# Stepwise Redesign of a Minibinder against a PemK/MazF Family Toxin

The target is a type II toxin-antitoxin system PemK/MazF family toxin from Bacteria.

Target sequence: MPAFRQGDVVKVPFPYTDRSTRQSRPALVVSGPDLEEIHQLLWVVMITSAENRGWPSDLAISNLPAAGLPVPSVIRVAKIATIEAADATRLGRISSALLKQVLAGDLAPNLREASKTFRS

Starting minibinder: QKYFKIKKKKLYFVLSEMLRVFFGMDPEELKKFFKKFKKMSDEEQYETAKKMHEQFFGNNPEQFKKLFGQ

Co-folded model of the target and the binder:
């Protein structure tokens, strides 16, 4: 049984340093359960403080307690990382509505040019 | 030819998940993609996977090997 699902907010060792296990960052799980069940991997996108200068694709997290986050935070959909599922710790979840925005809107539009290559 | 070995089953699975999750491909689009993909040579399949990975994850060879390697 996979431990995580799309929409889970997790603590991961990210970004990595020489002492990567000592520095953890919140991230959003965007992979389906089969990637974890079969390969013990997750795909995550960064979550960062809303006080950082915003990117056009940032999505604000409205229910911080449900997400397990102590400060105003945004989902930054600029780069996706592959991590070991064993390195992740659950903090909470985002709303279904926000997850739908992440999956339908922000992951795909940034890659319109690449989509033409793989769809035709 | 000094690349790591990729299992075809893992390659197909991971690419299918990337196309579905990141590109929002429906089952018919996935079927059309893999009809073409399975006819490619091993080297062409490798380069396609590498290009797709770079689009979403950046140039990260260690993460590419983690995701697609054995």
């Amino acid at each position: 049984m996979p431990a995580f699902r799309q929409g889970d907010v997790v603590k991961v060792p990210f970004p990595y340093t020489d002492r990567s296990t000592r520095q953890s960052r919140p991230a959003l799980v965007v992979s389906g359960p089969d990637l974890e069940e079969i390969h013990q991997l997750l795909w995550v996108v960064m979550i960062t403080s809303a006080e950082n200068r915003g990117w056009p694709s940032d999505l604000a997290i409205s229910n911080l307690p449900a997400a397990g986050l102590p400060v105003p935070s945004v989902i930054r959909v600029a780069k996706i990382a592959t991590i070991e599922a064993a390195d992740a710790t659950r903090l909470g979840r985002i709303s279904s509505a926000l997850l739908k925005q992440v999956l339908a809107g922000d992951l795909a539009p940034n890659l319109r040019e690449a989509s033409k290559t793989f769809r035709s | 030819q000094k690349y790591f070995k990729i299992k075809k089953k893992k390659l197909y699975f991971v690419l299918s998940e990337m196309l579905r999750v990141f590109f929002g491909m429906d089952p018919e689009e996935l079927k059309k993609f893999f009809k073409k993909f399975k006819k490619m040579s091993d080297e062409e399949q490798y380069e396609t996977a590498k290009k797709m990975h770079e689009q979403f994850f950046g140039n990260n060879p260690e993460q590419f090997k983690k995701l697609f390697g054995q």

The structures and the binding effects described here are all computed estimates, and only experiment could confirm them.

## 1. K10R

The first substitution, K10R, sits in the binder's first helix. In the starting design, K10 packs against H39 of the target and makes no hydrogen bond to it. The modelled interface improves with arginine, and the mutant becomes the working design. R10 still packs against target H39 and now also hydrogen-bonds to it. A likely reason is that arginine's larger polar head group can do both jobs at once.

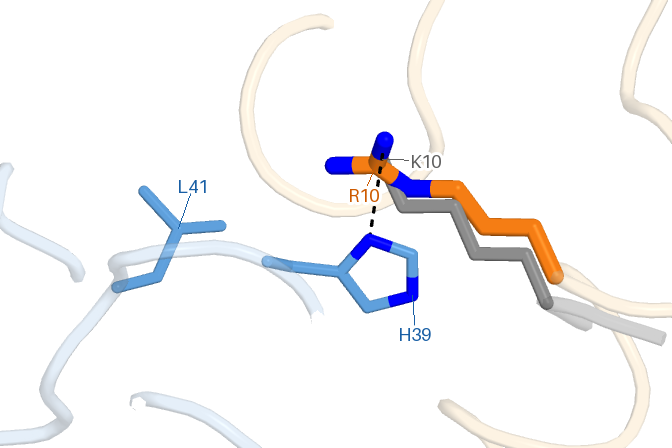
Close-up of K10R beside target residues H39 and L41, with the old side chain in gray, the new one in orange and the target in blue. In every panel, a dashed line is a polar contact in that particular model; the description keeps to bonds found in a majority of the models.

## 2. R10N

The second mutant returns to the same position with R10N. In the working design, R10 both packs against target H39 and hydrogen-bonds to it. With asparagine there, the modelled interface deteriorates sharply, so R10 stays. N10 keeps the hydrogen bond to H39 but loses the packing. Because this is a single substitution, the loss can be assigned to position 10, and asparagine's shorter side chain probably explains it: a polar group alone does not replace arginine's reach. Farther away, binder residues Q63 and L67 each lose a contact, with target A81 and T82 respectively.

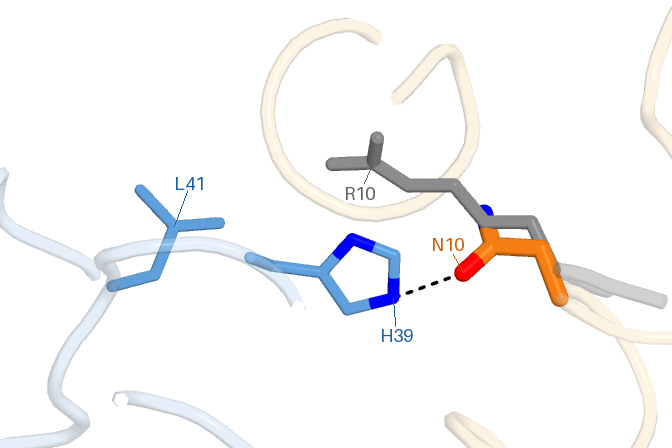
Close-up of R10N beside target residues H39 and L41.

## 3. F13I and M18F

Two helix 1 residues change together here. F13 packs against D34, L35, I38 and H39 of the target, while M18 packs against target W43. The mutant carries F13I and M18F, which shortens one side chain and places an aromatic ring at the other. The modelled interface deteriorates by a wide margin, and neither change is kept. The model does not settle on a reliable placement for this mutant, so its new contacts cannot be read. Isoleucine lacks the ring that spans four target residues, which may contribute, but the pair cannot be separated.

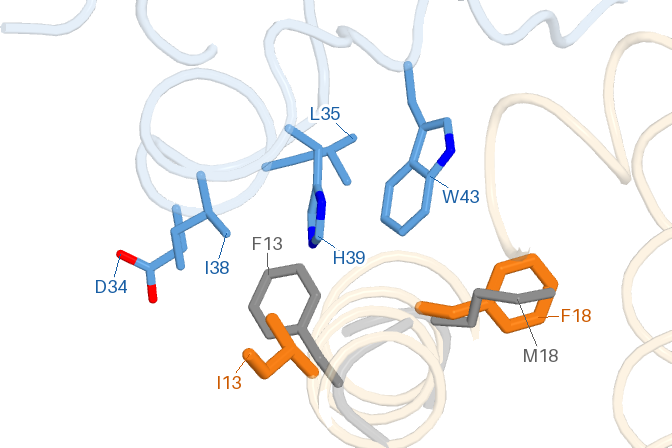
Close-up of F13I and M18F beside target residues D34, L35, I38, H39 and W43.

## 4. K36M and F57D

This mutant combines K36M in helix 2 with F57D in helix 3. The side chain of K36 hydrogen-bonds to the backbone of target S120, and F57 packs against target W43, I80 and A81. With both replaced, the modelled interface is far worse, and the working design stands. M36 has no steady partner on the target, and D57 keeps only A81. The whole binder also shifts, with R10 now forming a salt bridge with target E84 in place of its hydrogen bond to H39. A charged aspartate is probably a poor substitute for phenylalanine against such nonpolar neighbors, although the share due to K36M is unknown.

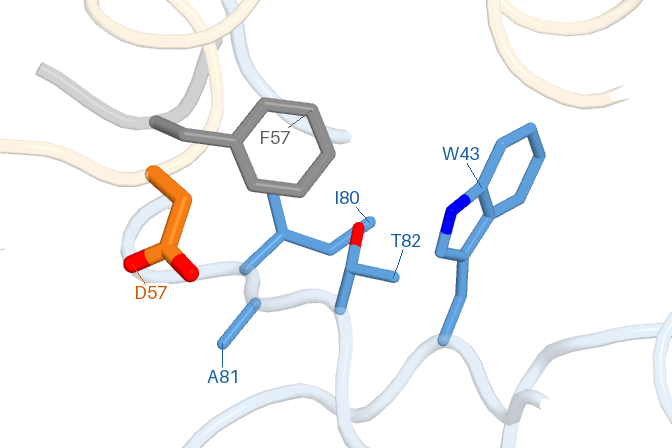
Close-up of F57D beside target residues W43, I80, A81 and T82.

## 5. F13K and E17R

Both substitutions lie in helix 1 and introduce positive charge. F13 packs against target D34, L35, I38 and H39. E17 packs against target W43 but also lies near D34, which carries the same negative charge. On paper, F13K and E17R should suit that acidic neighbor. Even so, the modelled interface deteriorates severely, and F13 and E17 both remain. No trustworthy placement emerges for the mutant, so any new charge pairing is unconfirmed. One plausible cause is the loss of the nonpolar ring at position 13, which lysine cannot replace.

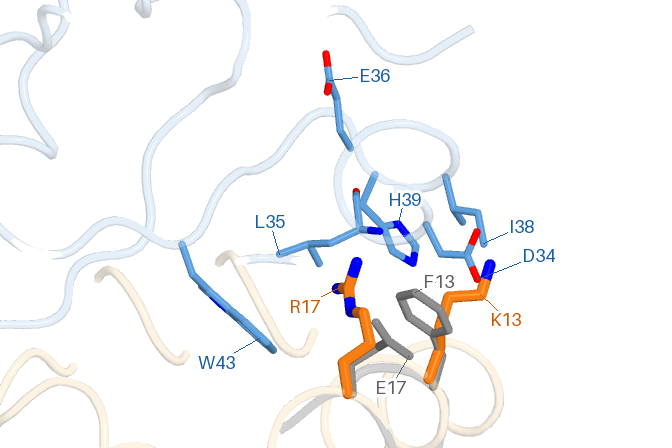
Close-up of F13K and E17R, with the variant laid onto the earlier design's pose, beside target residues D34, L35, E36, I38, H39 and W43.

## 6. Q63V

Q63, in helix 4, packs against target A81 and T82, and its side chain hydrogen-bonds to the backbone of T82. The substitution Q63V is made alone. It causes a large deterioration in the modelled interface, so the glutamine is retained. V63 still packs against T82 but loses both A81 and the hydrogen bond. Valine's side chain is shorter and cannot hydrogen-bond, which is the simplest explanation. Small gains nearby, where binder K66 meets target E84 and L67 meets target L41, do not make up the difference.

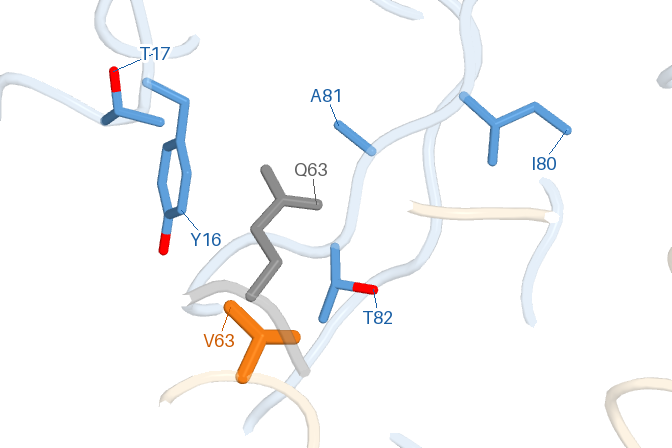
Close-up of Q63V beside target residues Y16, T17, I80, A81 and T82.

## 7. E17Q, V21T, D26S and F34L

Four substitutions arrive together. E17Q and V21T are in helix 1, where both original residues pack against target W43 and E17 also sits near the like-charged D34. D26S is in a loop and F34L in helix 2, and neither original residue makes steady contact with the target. The modelled interface is essentially unchanged, and the working design is not replaced. Q17 and T21 both still pack against W43, while S26 and L34 remain without steady contacts. Preserved contact with W43 fits the neutral result. Removing the negative charge near D34 brings no visible gain in this set.

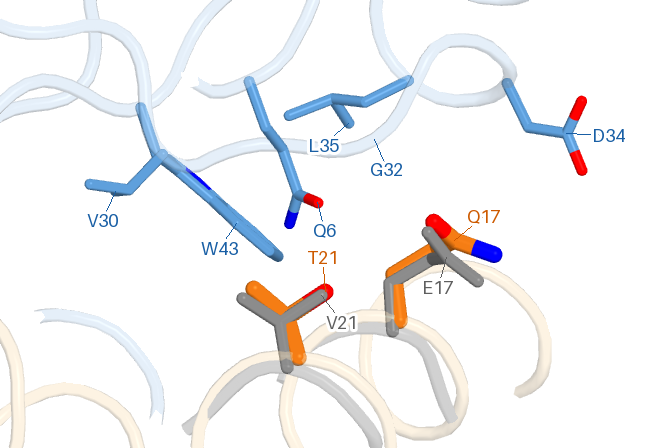
Close-up of E17Q and V21T beside target residues Q6, V30, G32, D34, L35 and W43.

## 8. R10V, L19I, V21A and F22Y

All four substitutions fall in helix 1. R10 packs against and hydrogen-bonds to target H39, L19 only grazes F118, V21 packs against W43, and F22 packs against W43, I80 and L107. The mutant replaces them through R10V, L19I, V21A and F22Y. Its modelled interface is much worse than that of the working design, which continues unaltered. The new side chains cannot be placed with confidence. Valine cannot make arginine's hydrogen bond to H39, and this may be part of the cause, but four simultaneous changes prevent any firmer assignment.

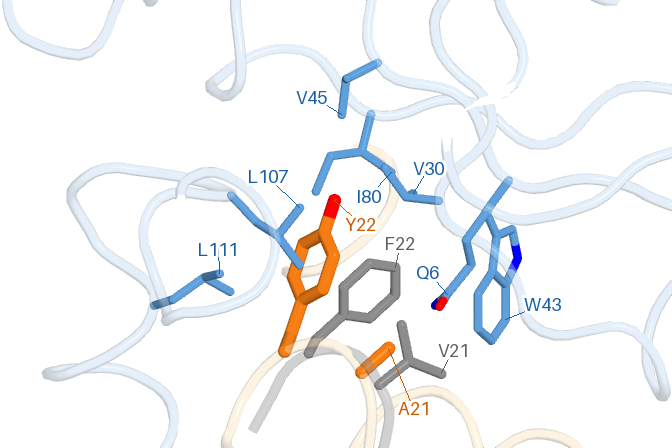
Close-up of V21A and F22Y, with the variant laid onto the earlier design's pose, beside target residues Q6, V30, W43, V45, I80, L107 and L111.

## 9. M18L

M18 of helix 1 packs against target W43, and here it alone is changed, to leucine. The modelled interface neither gains nor loses appreciably, and methionine stays in the working design. L18 keeps the contact with W43, and the neighboring binder residue F22 additionally reaches target V30. Leucine and methionine are both nonpolar and similar in size, so their near equivalence beside a tryptophan is unsurprising.

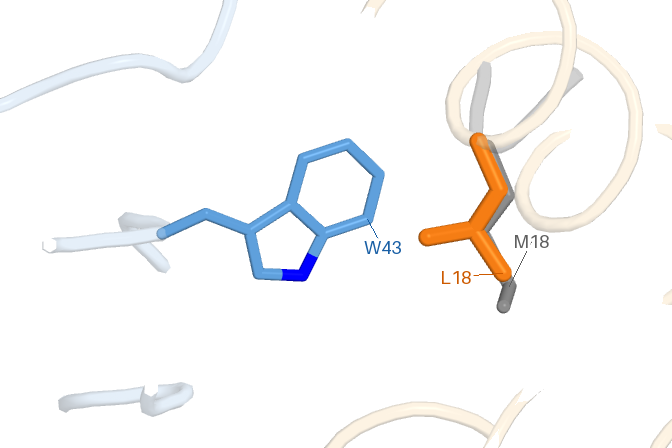
Close-up of M18L beside target residue W43.

## 10. F22R, F23Y, G24I and L67I

F22 packs against target W43, I80 and L107. Next to it, F23 packs against L111, A114, S115 and F118, and its backbone hydrogen-bonds to R119. G24, in the following loop, barely meets R119, and L67 in helix 4 packs against W43 and T82. The mutant carries F22R, F23Y, G24I and L67I. A severe deterioration of the modelled interface follows, and all four changes are dropped. The binder shifts, and positions 22, 23 and 24 are left without steady target contacts. I67 does pack against Y16, L41, T82, I83 and E84, yet this does not compensate. Placing a charged arginine where a phenylalanine met nonpolar residues is a probable contributor, though not an isolated one.

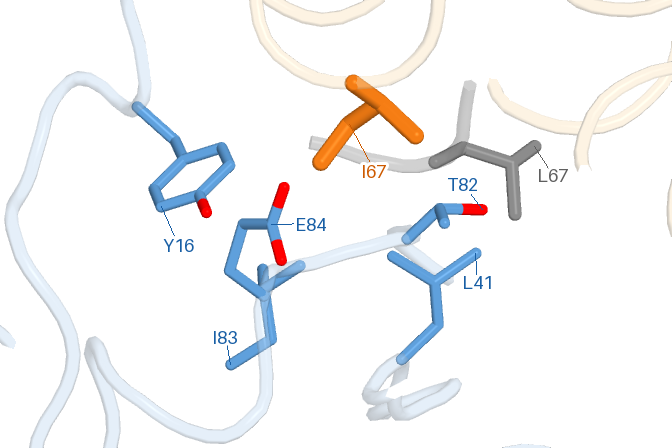
Close-up of L67I, with the old binder laid onto the new pose, beside target residues Y16, L41, T82, I83 and E84.

## 11. F13L and L19A

Position 13 is changed again, now with F13L, alongside L19A in the same helix. F13 covers target D34, L35, I38 and H39, whereas L19 has only a marginal contact with F118. The modelled interface deteriorates greatly, and both original residues are kept. L13 holds on to I38 and H39 but loses D34 and L35, and A19 has no steady contact. Leucine is nonpolar, like phenylalanine, but smaller and without an aromatic ring, so reduced coverage is the likely problem. The part played by L19A remains open.

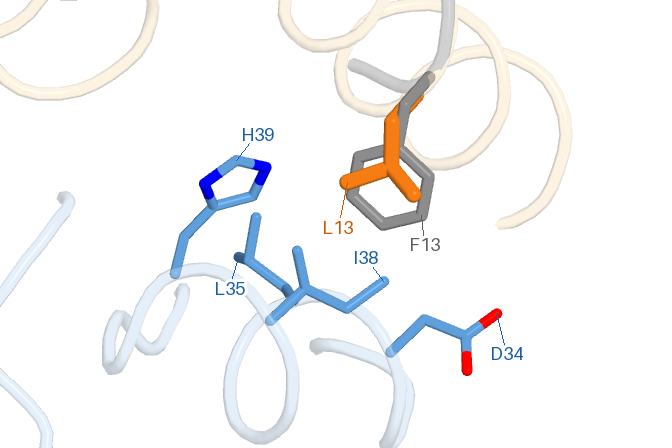
Close-up of F13L beside target residues D34, L35, I38 and H39.

## 12. F13L and F57H

F13L now appears with a different partner, F57H in helix 3. F13 packs against target D34, L35, I38 and H39, and F57 against W43, I80 and A81. The modelled interface is again far worse than in the working design, which keeps both phenylalanines. The model gives no dependable position for either new side chain. Histidine is more polar than phenylalanine and may suit the nonpolar surroundings of position 57 less well, but the contacts cannot confirm this.

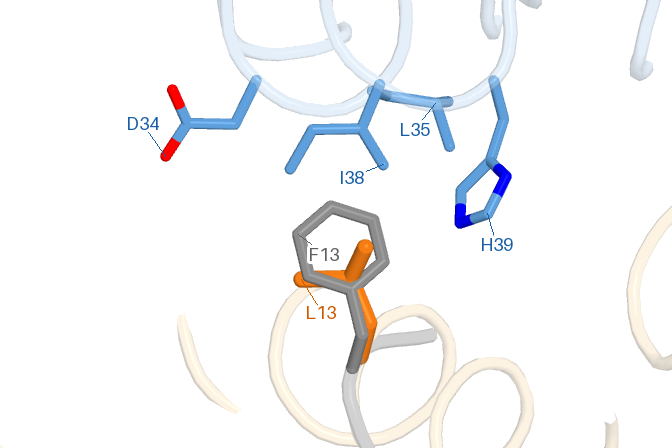
Close-up of F13L, with the variant laid onto the earlier design's pose, beside target residues D34, L35, I38 and H39.

## 13. M25F and Q55I

This mutant joins M25F, in the loop after helix 1, with Q55I in helix 3. M25 packs against target R119, and Q55 against A114. The modelled interface improves, and both substitutions enter the working design. F25 now packs against F118 as well as R119, and I55 against F118 as well as A114. Added nonpolar surface facing target F118 is a reasonable explanation, shared between the two changes. Binder E29 and F56 also gain contacts, while Q63 loses its contact with target A81.

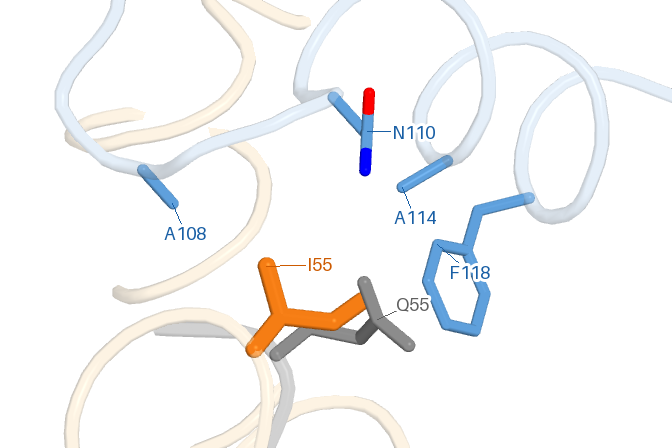
Close-up of Q55I beside target residues A108, N110, A114 and F118.

## 14. F13A and K66T

F13 keeps its four target neighbors, D34, L35, I38 and H39. In helix 4, K66 packs against target L41 and T82 and forms a salt bridge with E84. The mutant shortens both side chains, through F13A and K66T. Its modelled interface deteriorates heavily, and neither substitution is adopted. A13 only brushes I38 and H39, T66 only brushes L41 and T82, and the salt bridge is gone. The loss of side-chain bulk at both positions probably matters, in proportions that this pair cannot reveal.

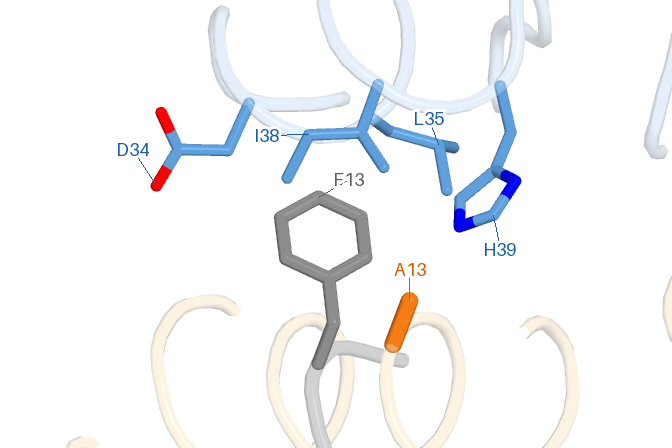
Close-up of F13A beside target residues D34, L35, I38 and H39.

## 15. E17Q, F22W, F57L and L67H

Four residues that all pack against target W43 change at once. F22 also meets I80 and L107, F57 also meets I80 and A81, and L67 also meets T82. The substitutions are E17Q, F22W, F57L and L67H. The result is a marked deterioration in the modelled interface, and the working design is left as it was. With no reliable placement to inspect, the contacts do not explain the loss. Disturbing so much of the surroundings of W43 together may be costly, but no single substitution can be blamed.

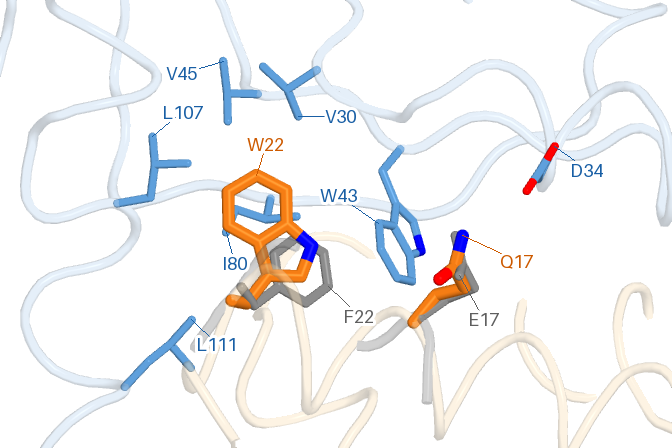
Close-up of E17Q and F22W beside target residues V30, D34, W43, V45, I80, L107 and L111.

## 16. V21T, F23L, F56L and K66L

V21 packs against target W43. F23 packs against L111, A114, S115 and F118, with a backbone hydrogen bond to R119. F56 packs against I80, L107, A108 and L111, and K66 packs against L41 and T82 while bridging to E84. The mutant carries V21T, F23L, F56L and K66L. The modelled interface improves, and all four substitutions are carried forward. T21 keeps W43, and L23 keeps A114, S115 and the backbone hydrogen bond. L56 packs against L111 and A114, and its backbone hydrogen-bonds to target N110. L66 gives up the salt bridge but still packs against L41 and E84. Leucine's nonpolar character suits several of these neighbors, though the gain belongs to the set.

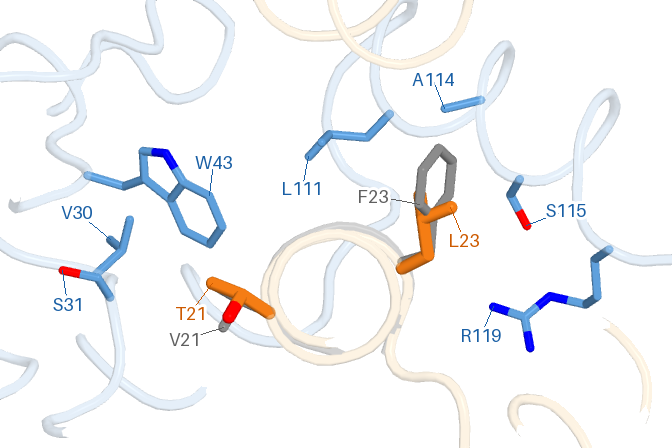
Close-up of V21T and F23L beside target residues V30, S31, W43, L111, A114, S115 and R119.

## 17. R10I and L67Y

R10 packs against and hydrogen-bonds to target H39, and L67 packs against W43 and T82. The mutant pairs R10I with L67Y. Its modelled interface deteriorates strongly, so R10 and L67 remain. Y67 actually gains contacts, packing against L35, L41 and W43 and hydrogen-bonding to W43 and T82. I10 still packs against H39 but has no hydrogen bond. Isoleucine's side chain cannot form one, and that loss may outweigh the gains at position 67.

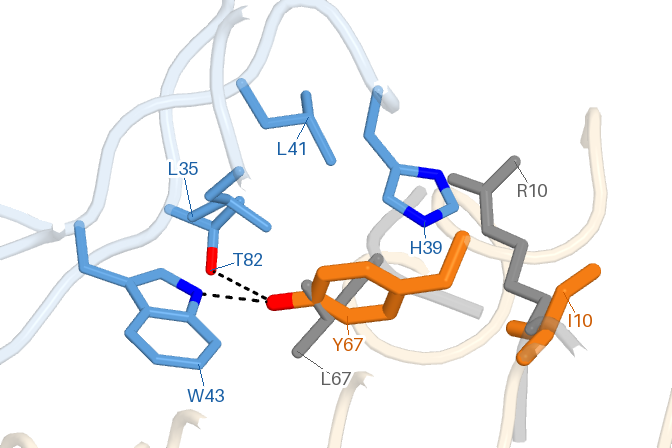
Close-up of R10I and L67Y beside target residues L35, H39, L41, W43 and T82.

## The final design

The overall best is the mutant from section 16. Relative to the starting design it carries K10R, V21T, F23L, M25F, Q55I, F56L and K66L, and its modelled interface is greatly improved.

Final minibinder: QKYFKIKKKRLYFVLSEMLRTFLGFDPEELKKFFKKFKKMSDEEQYETAKKMHEILFGNNPEQFKLLFGQ

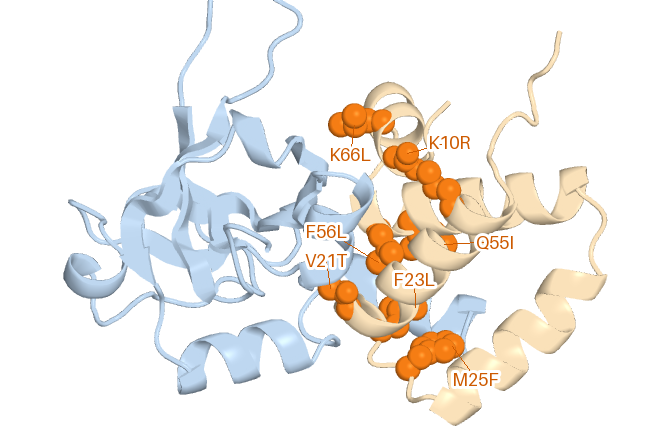
The whole final complex, with the target in pale blue, the binder in pale orange and the side chains that differ from the start as orange spheres.

## What this target wants from a binder

The predictions favor a broad nonpolar face with a few well-placed polar contacts. Target W43 is the center of one patch, which also includes I80 and A81. Binder F22 and F57 serve it, and every mutant that alters either one is much worse, though never through that change alone. Phenylalanine is therefore the safer choice, and charge is best avoided there. Position 18 needs a nonpolar side chain, with methionine and leucine nearly equivalent.

F13 covers target D34 through H39. Isoleucine, lysine, leucine and alanine all accompany large losses there, always beside a second substitution, so a large aromatic residue appears to be preferred. At position 10, arginine surpasses lysine and asparagine in single substitutions, which favors a long side chain that both packs against H39 and hydrogen-bonds to it. Q63 should keep its hydrogen bond to the backbone of T82, since valine alone is costly.

Around target A114 and F118, the predictions favor nonpolar residues at binder positions 25 and 55, and leucine at 23 and 56, although these gains come from combined changes. Leucine at 66 is also acceptable in that company, so the salt bridge to E84 seems dispensable. L67 is best left alone for now: isoleucine, histidine and tyrosine all appear in much worse mutants, even where contacts increase.